Mutating a minibinder against a leptin-like protein from Syngnathinae

Target, the leptin-like protein or one domain of it: MEYITLAVLVFISHAWGTATAAHAPPNPVKMKHDIMWRSNQLLNKLVEKKYPNNATILGPPDQVDGLSSLTSLLEGYEDLIPSSESQVKAEIKSLKGFLDLWKKRHCGGDDRVKSTPAAGSALQLLQSYRTFVPIINVQAHLRVKNILTQLKDNKGNLDKC

Starting binder: MEEIKRILRKMLKLLKEMLKIAKEEKDPEMVQEVIEDMMKIRRLLEKAGGVDDEEFLYILRNA

Backbone model:
Amino acid sequence: MEYITLAVLVFISHAWGTATAAHAPPNPVKMKHDIMWRSNQLLNKLVEKKYPNNATILGPPDQVDGLSSLTSLLEGYEDLIPSSESQVKAEIKSLKGFLDLWKKRHCGGDDRVKSTPAAGSALQLLQSYRTFVPIINVQAHLRVKNILTQLKDNKGNLDKC
Amino acid sequence: MEEIKRILRKMLKLLKEMLKIAKEEKDPEMVQEVIEDMMKIRRLLEKAGGVDDEEFLYILRNA
């Protein structure tokens, strides 16, 4: 009778330990690696698109300054891309989703997004001209391309909130 | 007003480049969209001399 009681306690302890380990959070290094991989895949697709050779980005340059500016810029420019570009819109949304999960873990899990002056001025300018669909589509693509290039050139942007 | 006109003229220049690319790519739907926007911008530049900045910005946002 006592051996059955001991065996049950040992089994419960094993199951408890196994269940706890199965719920361990993702590795931060893996999360950032996955973000960079997805960002670079999207950037490669944007580089392949043909744009005017003398294309000037309308408005001031964006400055990526940490996770808050990165997610805000991606959201704003994704909204400007027309629904006919559903594949690229979905990829930007997916990347932003991974960035939001990482931001929650690294920066304390707040849904609030700090605005940046650069995101506000450039994005606000393009929103004023959003009825010019061919132009705004090109501008939004070039802006996302530039933002992802800044992330590629400085991965430290994933460590700043 | 002069900054808005400057942006509109830049947009015309970019649309001319986009028209060249759309013709090279044999994309008649894009050719049509680009021409329509070029015409809209030319009409807006004509109106810019006849209205104040606030009225023009309203026209621009609702065009």

All structures and binding outcomes here are computed predictions, not measurements.

In the first trial, is glutamine in place of the binder's Glu17, with leucine in place of its Met18, favourable for predicted binding? Both original residues sit on helix 1 against target Pro52, and Met18 also meets target Pro134, Ile135 and Val138.

Yes, the pair is predicted to be favourable, and this design becomes the incumbent, the best so far and the base for further mutations. Gln17 keeps its contact, while Leu18 gives up only target Ile135. Removing a charge or fitting a more compact side chain may suit this nonpolar patch, but the effects cannot be separated.

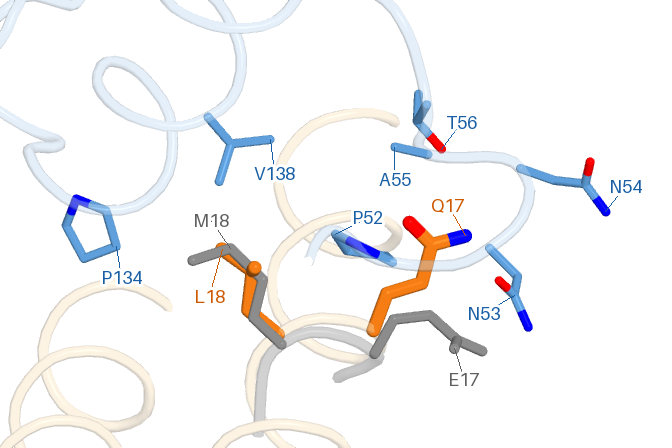
Gln17 and Leu18 near target Pro52, Pro134 and Val138, with old side chains gray, new ones orange and target residues blue. These views use one predicted model apiece and draw its polar contacts as dashes; a bond that most other predictions lack is treated as absent in the text.

Do threonine in place of Lys13, leucine in place of Glu33 and leucine in place of Lys40 reduce computed binding? Lys13 grazes target Thr56, while on helix 2, Glu33 rests against target Pro134 and Lys40 against target Phe132.

Yes, predicted binding falls, and the incumbent stays. Thr13 has no lasting contact, Leu33 only brushes the proline, and Leu40 still meets the phenylalanine. The added hydrophobic surface apparently buys no extra packing.

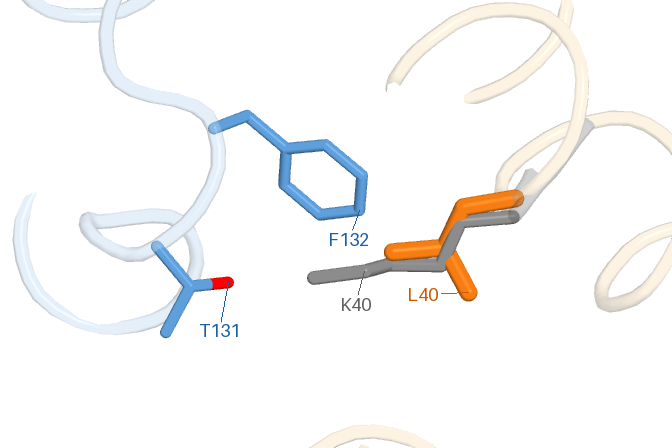
Leucine in place of Lys40, beside target Thr131 and Phe132.

Is a binder with tryptophan in place of Ile7 expected to hold the target more firmly than the incumbent does? This helix 1 isoleucine lies against target Leu125 and Tyr129.

No, the modelled hold is far weaker, and Ile7 stays. Trp7 touches target Leu58, Gly59 and Leu125 but loses Tyr129, suggesting that its broad ring cannot settle where isoleucine fits.

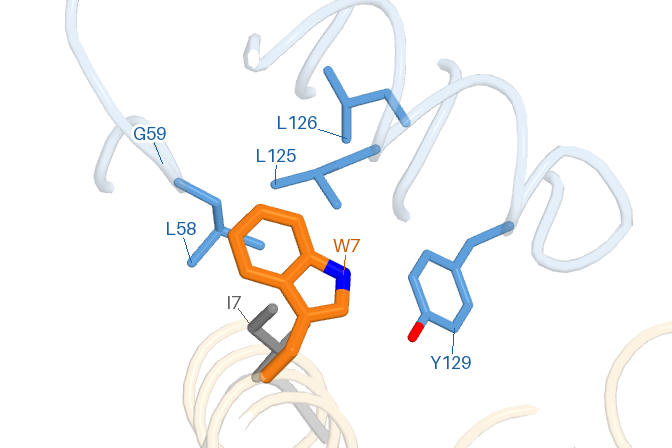
Tryptophan in place of Ile7, among target Leu58, Gly59, Leu125 and Tyr129.

Is it predicted to be favourable to put asparagine in place of Glu25 and glycine in place of Glu33? In the incumbent, Glu25 has no stable partner on the target, and Glu33 leans on target Pro134.

No, the prediction is unfavourable, and both are dropped. Asn25 is also unengaged, and Gly33 hardly reaches the proline. Glycine may cost both packing and helix stability, though the asparagine could share the blame.

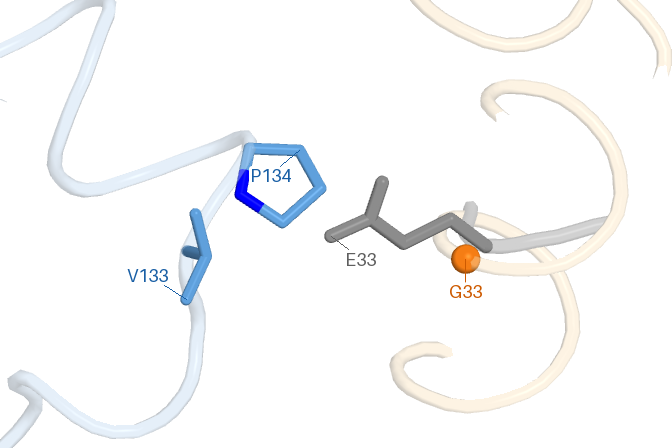
Glycine in place of Glu33, near target Val133 and Pro134.

Does phenylalanine in place of Leu14 reduce predicted binding? From the middle of helix 1, the leucine contacts target Ala55, Ile135 and Gln139.

Yes, it reduces computed binding, so Leu14 remains. Phe14 keeps target Ile135 but trades the others for Pro52, Thr56 and Val138, and contacts shift elsewhere too. The ring probably forces a less comfortable fit.

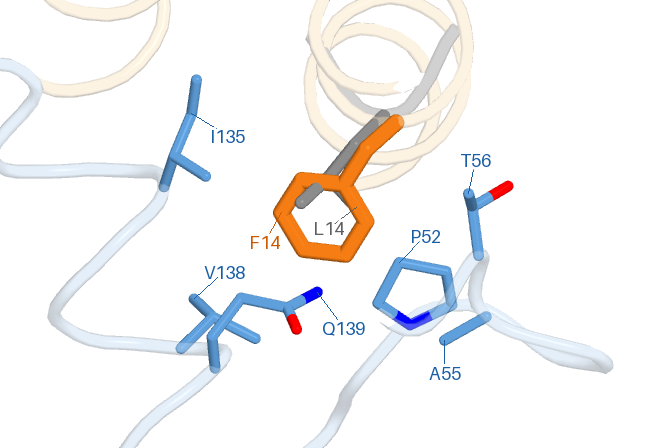
Phenylalanine in place of Leu14, among target Pro52, Thr56, Ile135 and Val138.

Is the target predicted to be bound more firmly with leucine in place of Ile7, asparagine in place of Lys13 and tyrosine in place of Asp37? Ile7 meets target Leu125 and Tyr129, Lys13 skims target Thr56, and Asp37 on helix 2 adjoins target Phe132.

No, it is expected to be held far less firmly, and the incumbent stands. The variant has no reliable placement on the target, so contacts cannot explain the loss. Altered branching at position 7 or crowding at 37 could contribute.

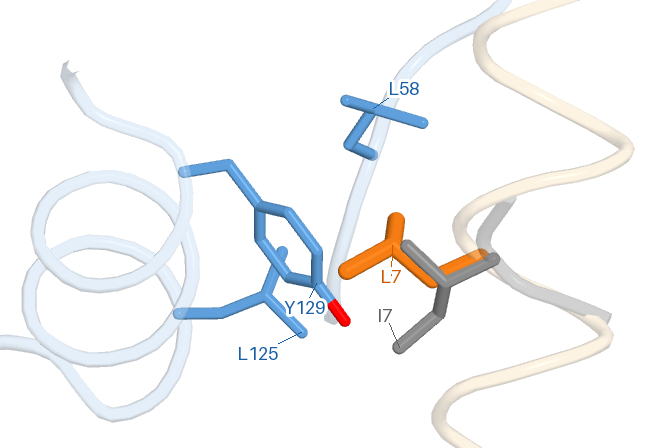
Leucine in place of Ile7, overlaid on the earlier design's pose near target Leu58, Leu125 and Tyr129.

Would serine in place of Lys10 and tryptophan in place of Leu18 be a favourable change for modelled binding? Lys10 lies along target Thr56 and Leu58, and Leu18 nestles among target Pro52, Pro134 and Val138.

No, the pair is computed to be strongly unfavourable and is discarded. How this variant would dock is uncertain. Tryptophan may overfill the leucine's space, but the shortened side chain at 10 may also matter.

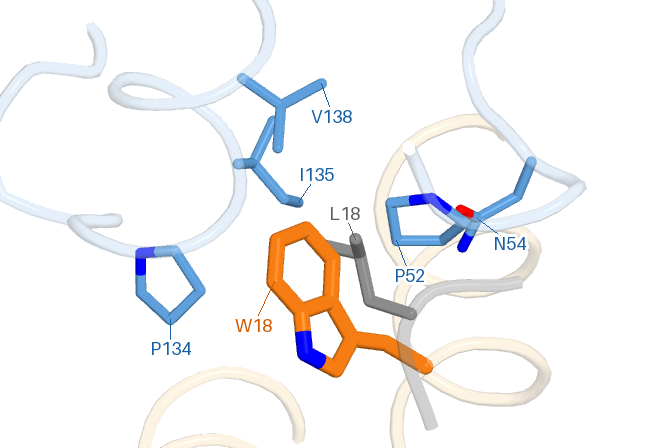
Tryptophan in place of Leu18, with target Pro52, Pro134 and Val138.

Does computed binding suffer with valine in place of Ile21, isoleucine in place of Asp37 and tryptophan in place of Leu60? The originals, one on each helix, touch target Pro52, Phe132 and Tyr129 respectively.

Yes, predicted binding drops sharply, and none is kept. No trustworthy complex emerges to show why. This is another large loss involving a hydrophobic replacement for Asp37, although neither trial isolates it.

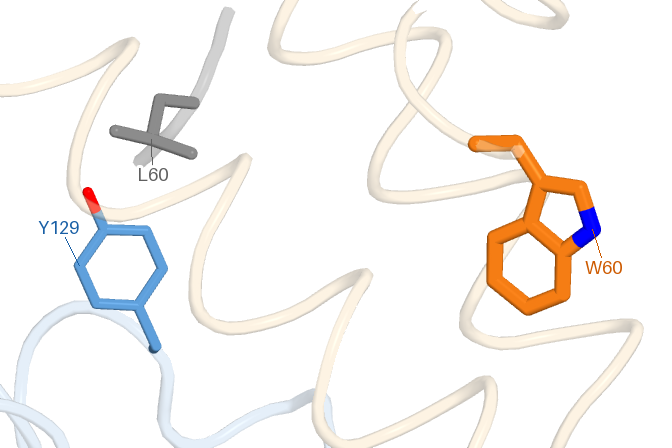
Tryptophan in place of Leu60, superimposed on the earlier design's pose beside target Tyr129.

Is leucine in place of Met30 expected to give a firmer hold than the incumbent's? The methionine, on helix 2, touches target Pro134.

No, the modelled hold is about as firm, and Met30 stays. Leu30 touches the same proline, which seems to accept either nonpolar neighbour.

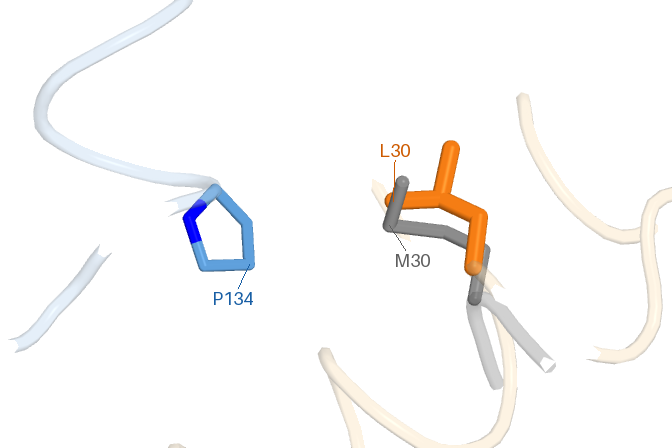
Leucine in place of Met30, next to target Pro134.

Is alanine in place of Leu14 computed to be favourable? This trial returns to the leucine that meets target Ala55, Ile135 and Gln139.

No, it is predicted to be unfavourable, and leucine is retained. Ala14 reaches only target Ile135, a residue with which the binder's Met11 now loses contact. Since phenylalanine also does worse, the site appears to prefer a medium-sized side chain.

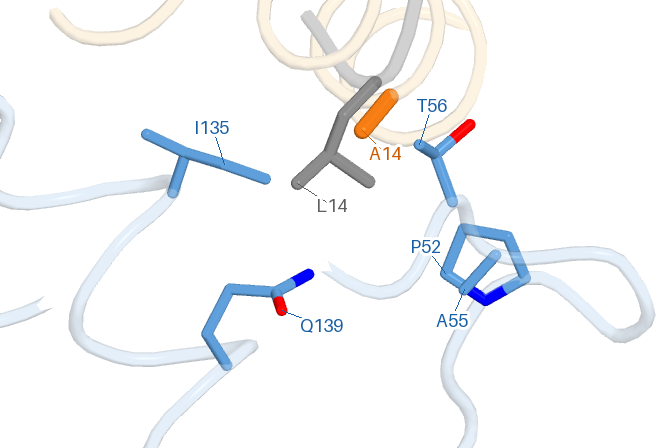
Alanine in place of Leu14, near target Ala55, Ile135 and Gln139.

Does methionine in place of Ile21 reduce modelled binding? Toward the end of helix 1, the isoleucine touches only target Pro52.

No, it increases predicted binding, and Met21 joins the incumbent. It lies along target Lys50, Tyr51 and Pro52. A longer, unbranched side chain probably follows this loop better than isoleucine can.

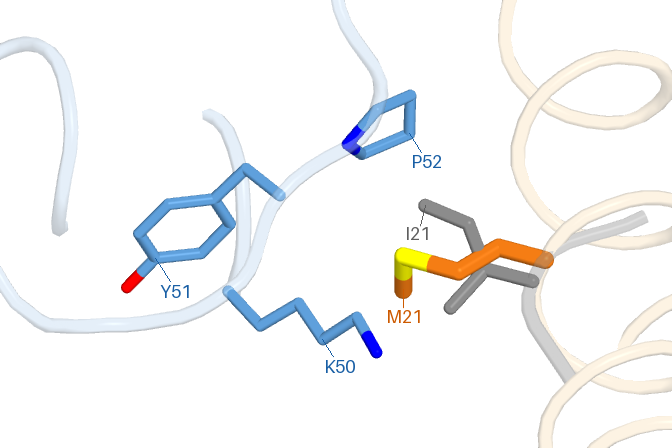
Methionine in place of Ile21, beside target Lys50, Tyr51 and Pro52.

Are glutamate in place of Asp37, methionine in place of Ile41 and methionine in place of Leu44 predicted to leave the target more firmly bound? All three helix 2 residues touch target Phe132, Leu44 only faintly.

No, the expected hold is far weaker, and the incumbent is unchanged. With no dependable bound arrangement, the cause is unclear. Lengthening three side chains around one ring may leave it too little room.

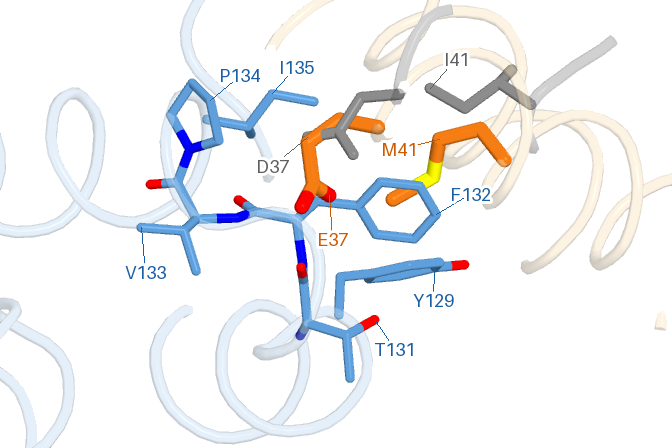
Glu37 and Met41 laid onto the earlier design's pose, near target Tyr129, Phe132 and Pro134.

Is tyrosine in place of Met11, with tryptophan in place of Met21, expected to be a favourable change? Met11 sits among target Leu58, Tyr129, Phe132 and Ile135, while Met21 follows the target loop from Lys50 to Pro52.

No, the prediction is very unfavourable, and both methionines stay. The variant cannot be positioned with any certainty. Rigid rings may fail to fit where flexible chains do, though either mutation could be responsible.

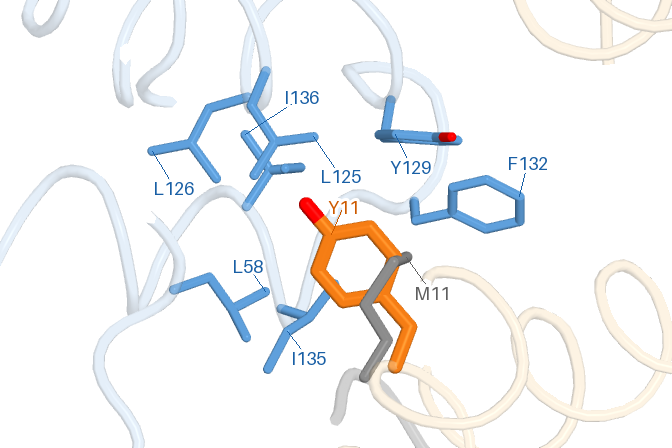
Tyrosine in place of Met11, among target Leu58, Tyr129, Phe132 and Ile135.

Does arginine in place of Lys40 weaken predicted binding? The lysine rests on target Phe132.

No, computed binding holds about level, so the incumbent keeps lysine. Arg40 preserves the packing and hydrogen-bonds to target Thr131, including its backbone. These bonds bring no clear gain, perhaps because they replace bonds to water.

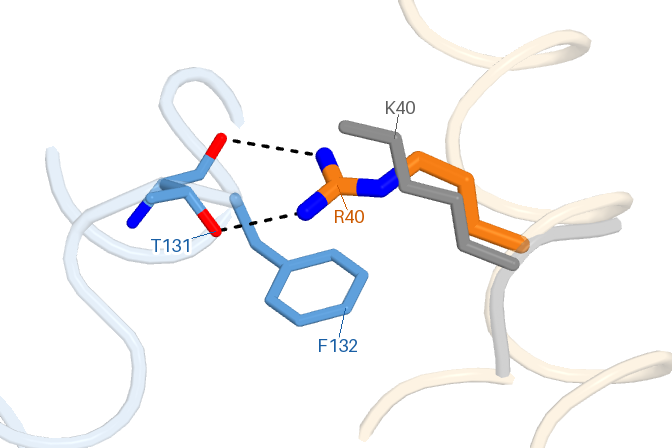
Arginine in place of Lys40, beside target Thr131 and Phe132.

Is the modelled hold firmer with arginine in place of Gln17 and leucine in place of Lys40? In the incumbent, Gln17 touches target Pro52 and hydrogen-bonds to the backbone of target Thr56, while Lys40 meets target Phe132.

No, it is predicted to be less firm, and neither is adopted. Arg17 bonds instead to the backbone of target Asn54, and Leu40 stays on the phenylalanine. Helix 1 gains some contacts and loses others, including Leu18's with target Val138. Leu40 has now appeared in two losing trials, but never alone, so the cause remains open.

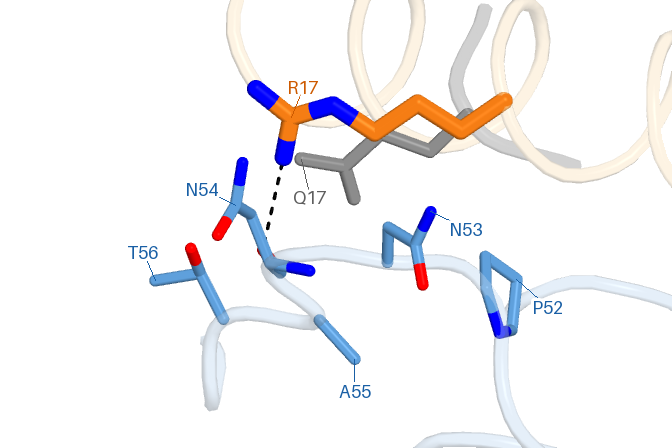
Arginine in place of Gln17, along the target loop from Pro52 to Thr56.

Are asparagine in place of Gln17 and arginine in place of Lys40 computed to be favourable together? Again, the glutamine engages target Pro52 and Thr56, and the lysine target Phe132.

The predicted effect is neutral, and the incumbent stays. Asn17 hydrogen-bonds to the backbone of target Asn53, while Arg40 bonds to target Thr131 and keeps Phe132. As Arg40 alone is also neutral, asparagine seems an adequate substitute for glutamine beside this loop.

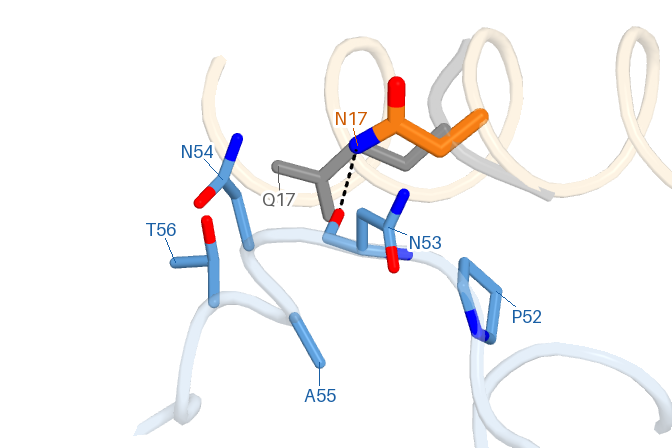
Asparagine in place of Gln17, near target Pro52, Asn53 and Thr56.

Do asparagine in place of Lys10, asparagine in place of Asp37 and arginine in place of Lys40 reduce predicted binding? Lys10 now touches target Thr56, and the other two flank target Phe132.

No, they increase modelled binding, and all three enter the incumbent. Asn10 keeps target Thr56, Asn37 spans target Phe132 and Pro134, and Arg40 hydrogen-bonds to target Thr131. The binder's Leu44 settles against the phenylalanine, while its Met30 and Leu60 lose contacts. Since Arg40 alone is neutral, the gain probably needs one or both asparagines, perhaps because an uncharged residue 37 better suits its nonpolar surroundings.

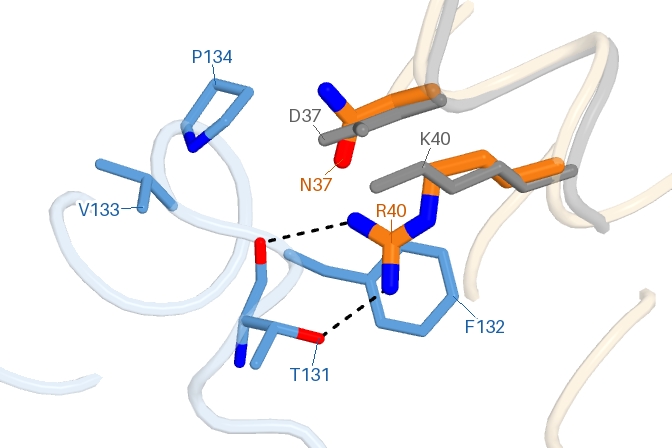
Asn37 and Arg40 beside target Thr131, Phe132 and Pro134.

Is a design with valine in place of Ile41 expected to bind the target more firmly than the incumbent? The isoleucine presses against target Phe132.

No, it is predicted to bind about as firmly, and Ile41 remains. Val41 still reaches the ring, so isoleucine's extra carbon seems dispensable.

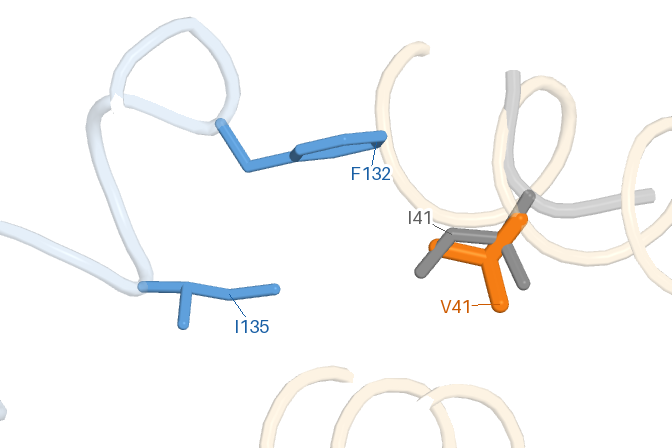
Valine in place of Ile41, near target Phe132 and Ile135.

The best design overall carries Asn10, Gln17, Leu18, Met21, Asn37 and Arg40. It is predicted to bind far better than the starting binder, with a confidently modelled interface.

Its sequence: MEEIKRILRNMLKLLKQLLKMAKEEKDPEMVQEVIENMMRIRRLLEKAGGVDDEEFLYILRNA

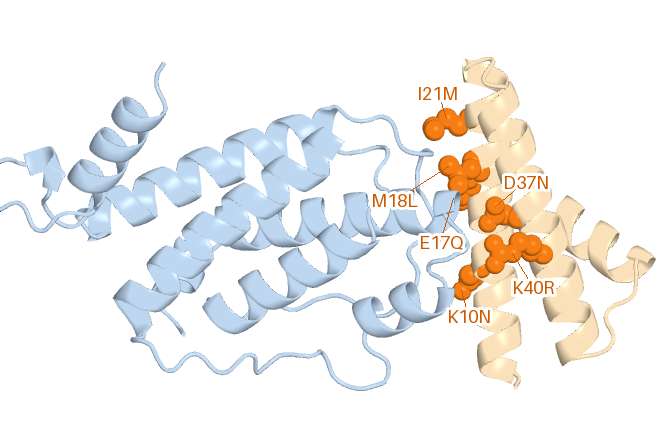
The final complex, with the target pale blue, the binder pale orange and side chains that differ from the start as orange spheres.

Against this target, the predictions favour a stripe of medium-sized, nonaromatic hydrophobic side chains on helix 1. Ile7, Met11, Leu14, Leu15 and Leu18 cover the target surface around Leu125, Tyr129, Phe132, Ile135 and Val138, and flexible Met21 extends the stripe to target Tyr51 and Pro52. Alongside it, an amide at 17 hydrogen-bonds to the target's loop backbone, and Glu25 forms a salt bridge with target Lys50.

On helix 2, they favour surrounding target Phe132 with a small polar residue at 37, a long basic one at 40 and aliphatic ones at 41 and 44, while keeping Glu33 against target Pro134. Positions 30 and 41 tolerate conservative changes.

The clearest things to avoid are tryptophan at 7 and either phenylalanine or alanine at 14, each of which lowers predicted binding by itself. Aromatic residues at 11, 18, 21 or 60, larger residues at 37, leucine at 40 and replacements for Glu33 also deserve caution, although they appear only in combined mutations.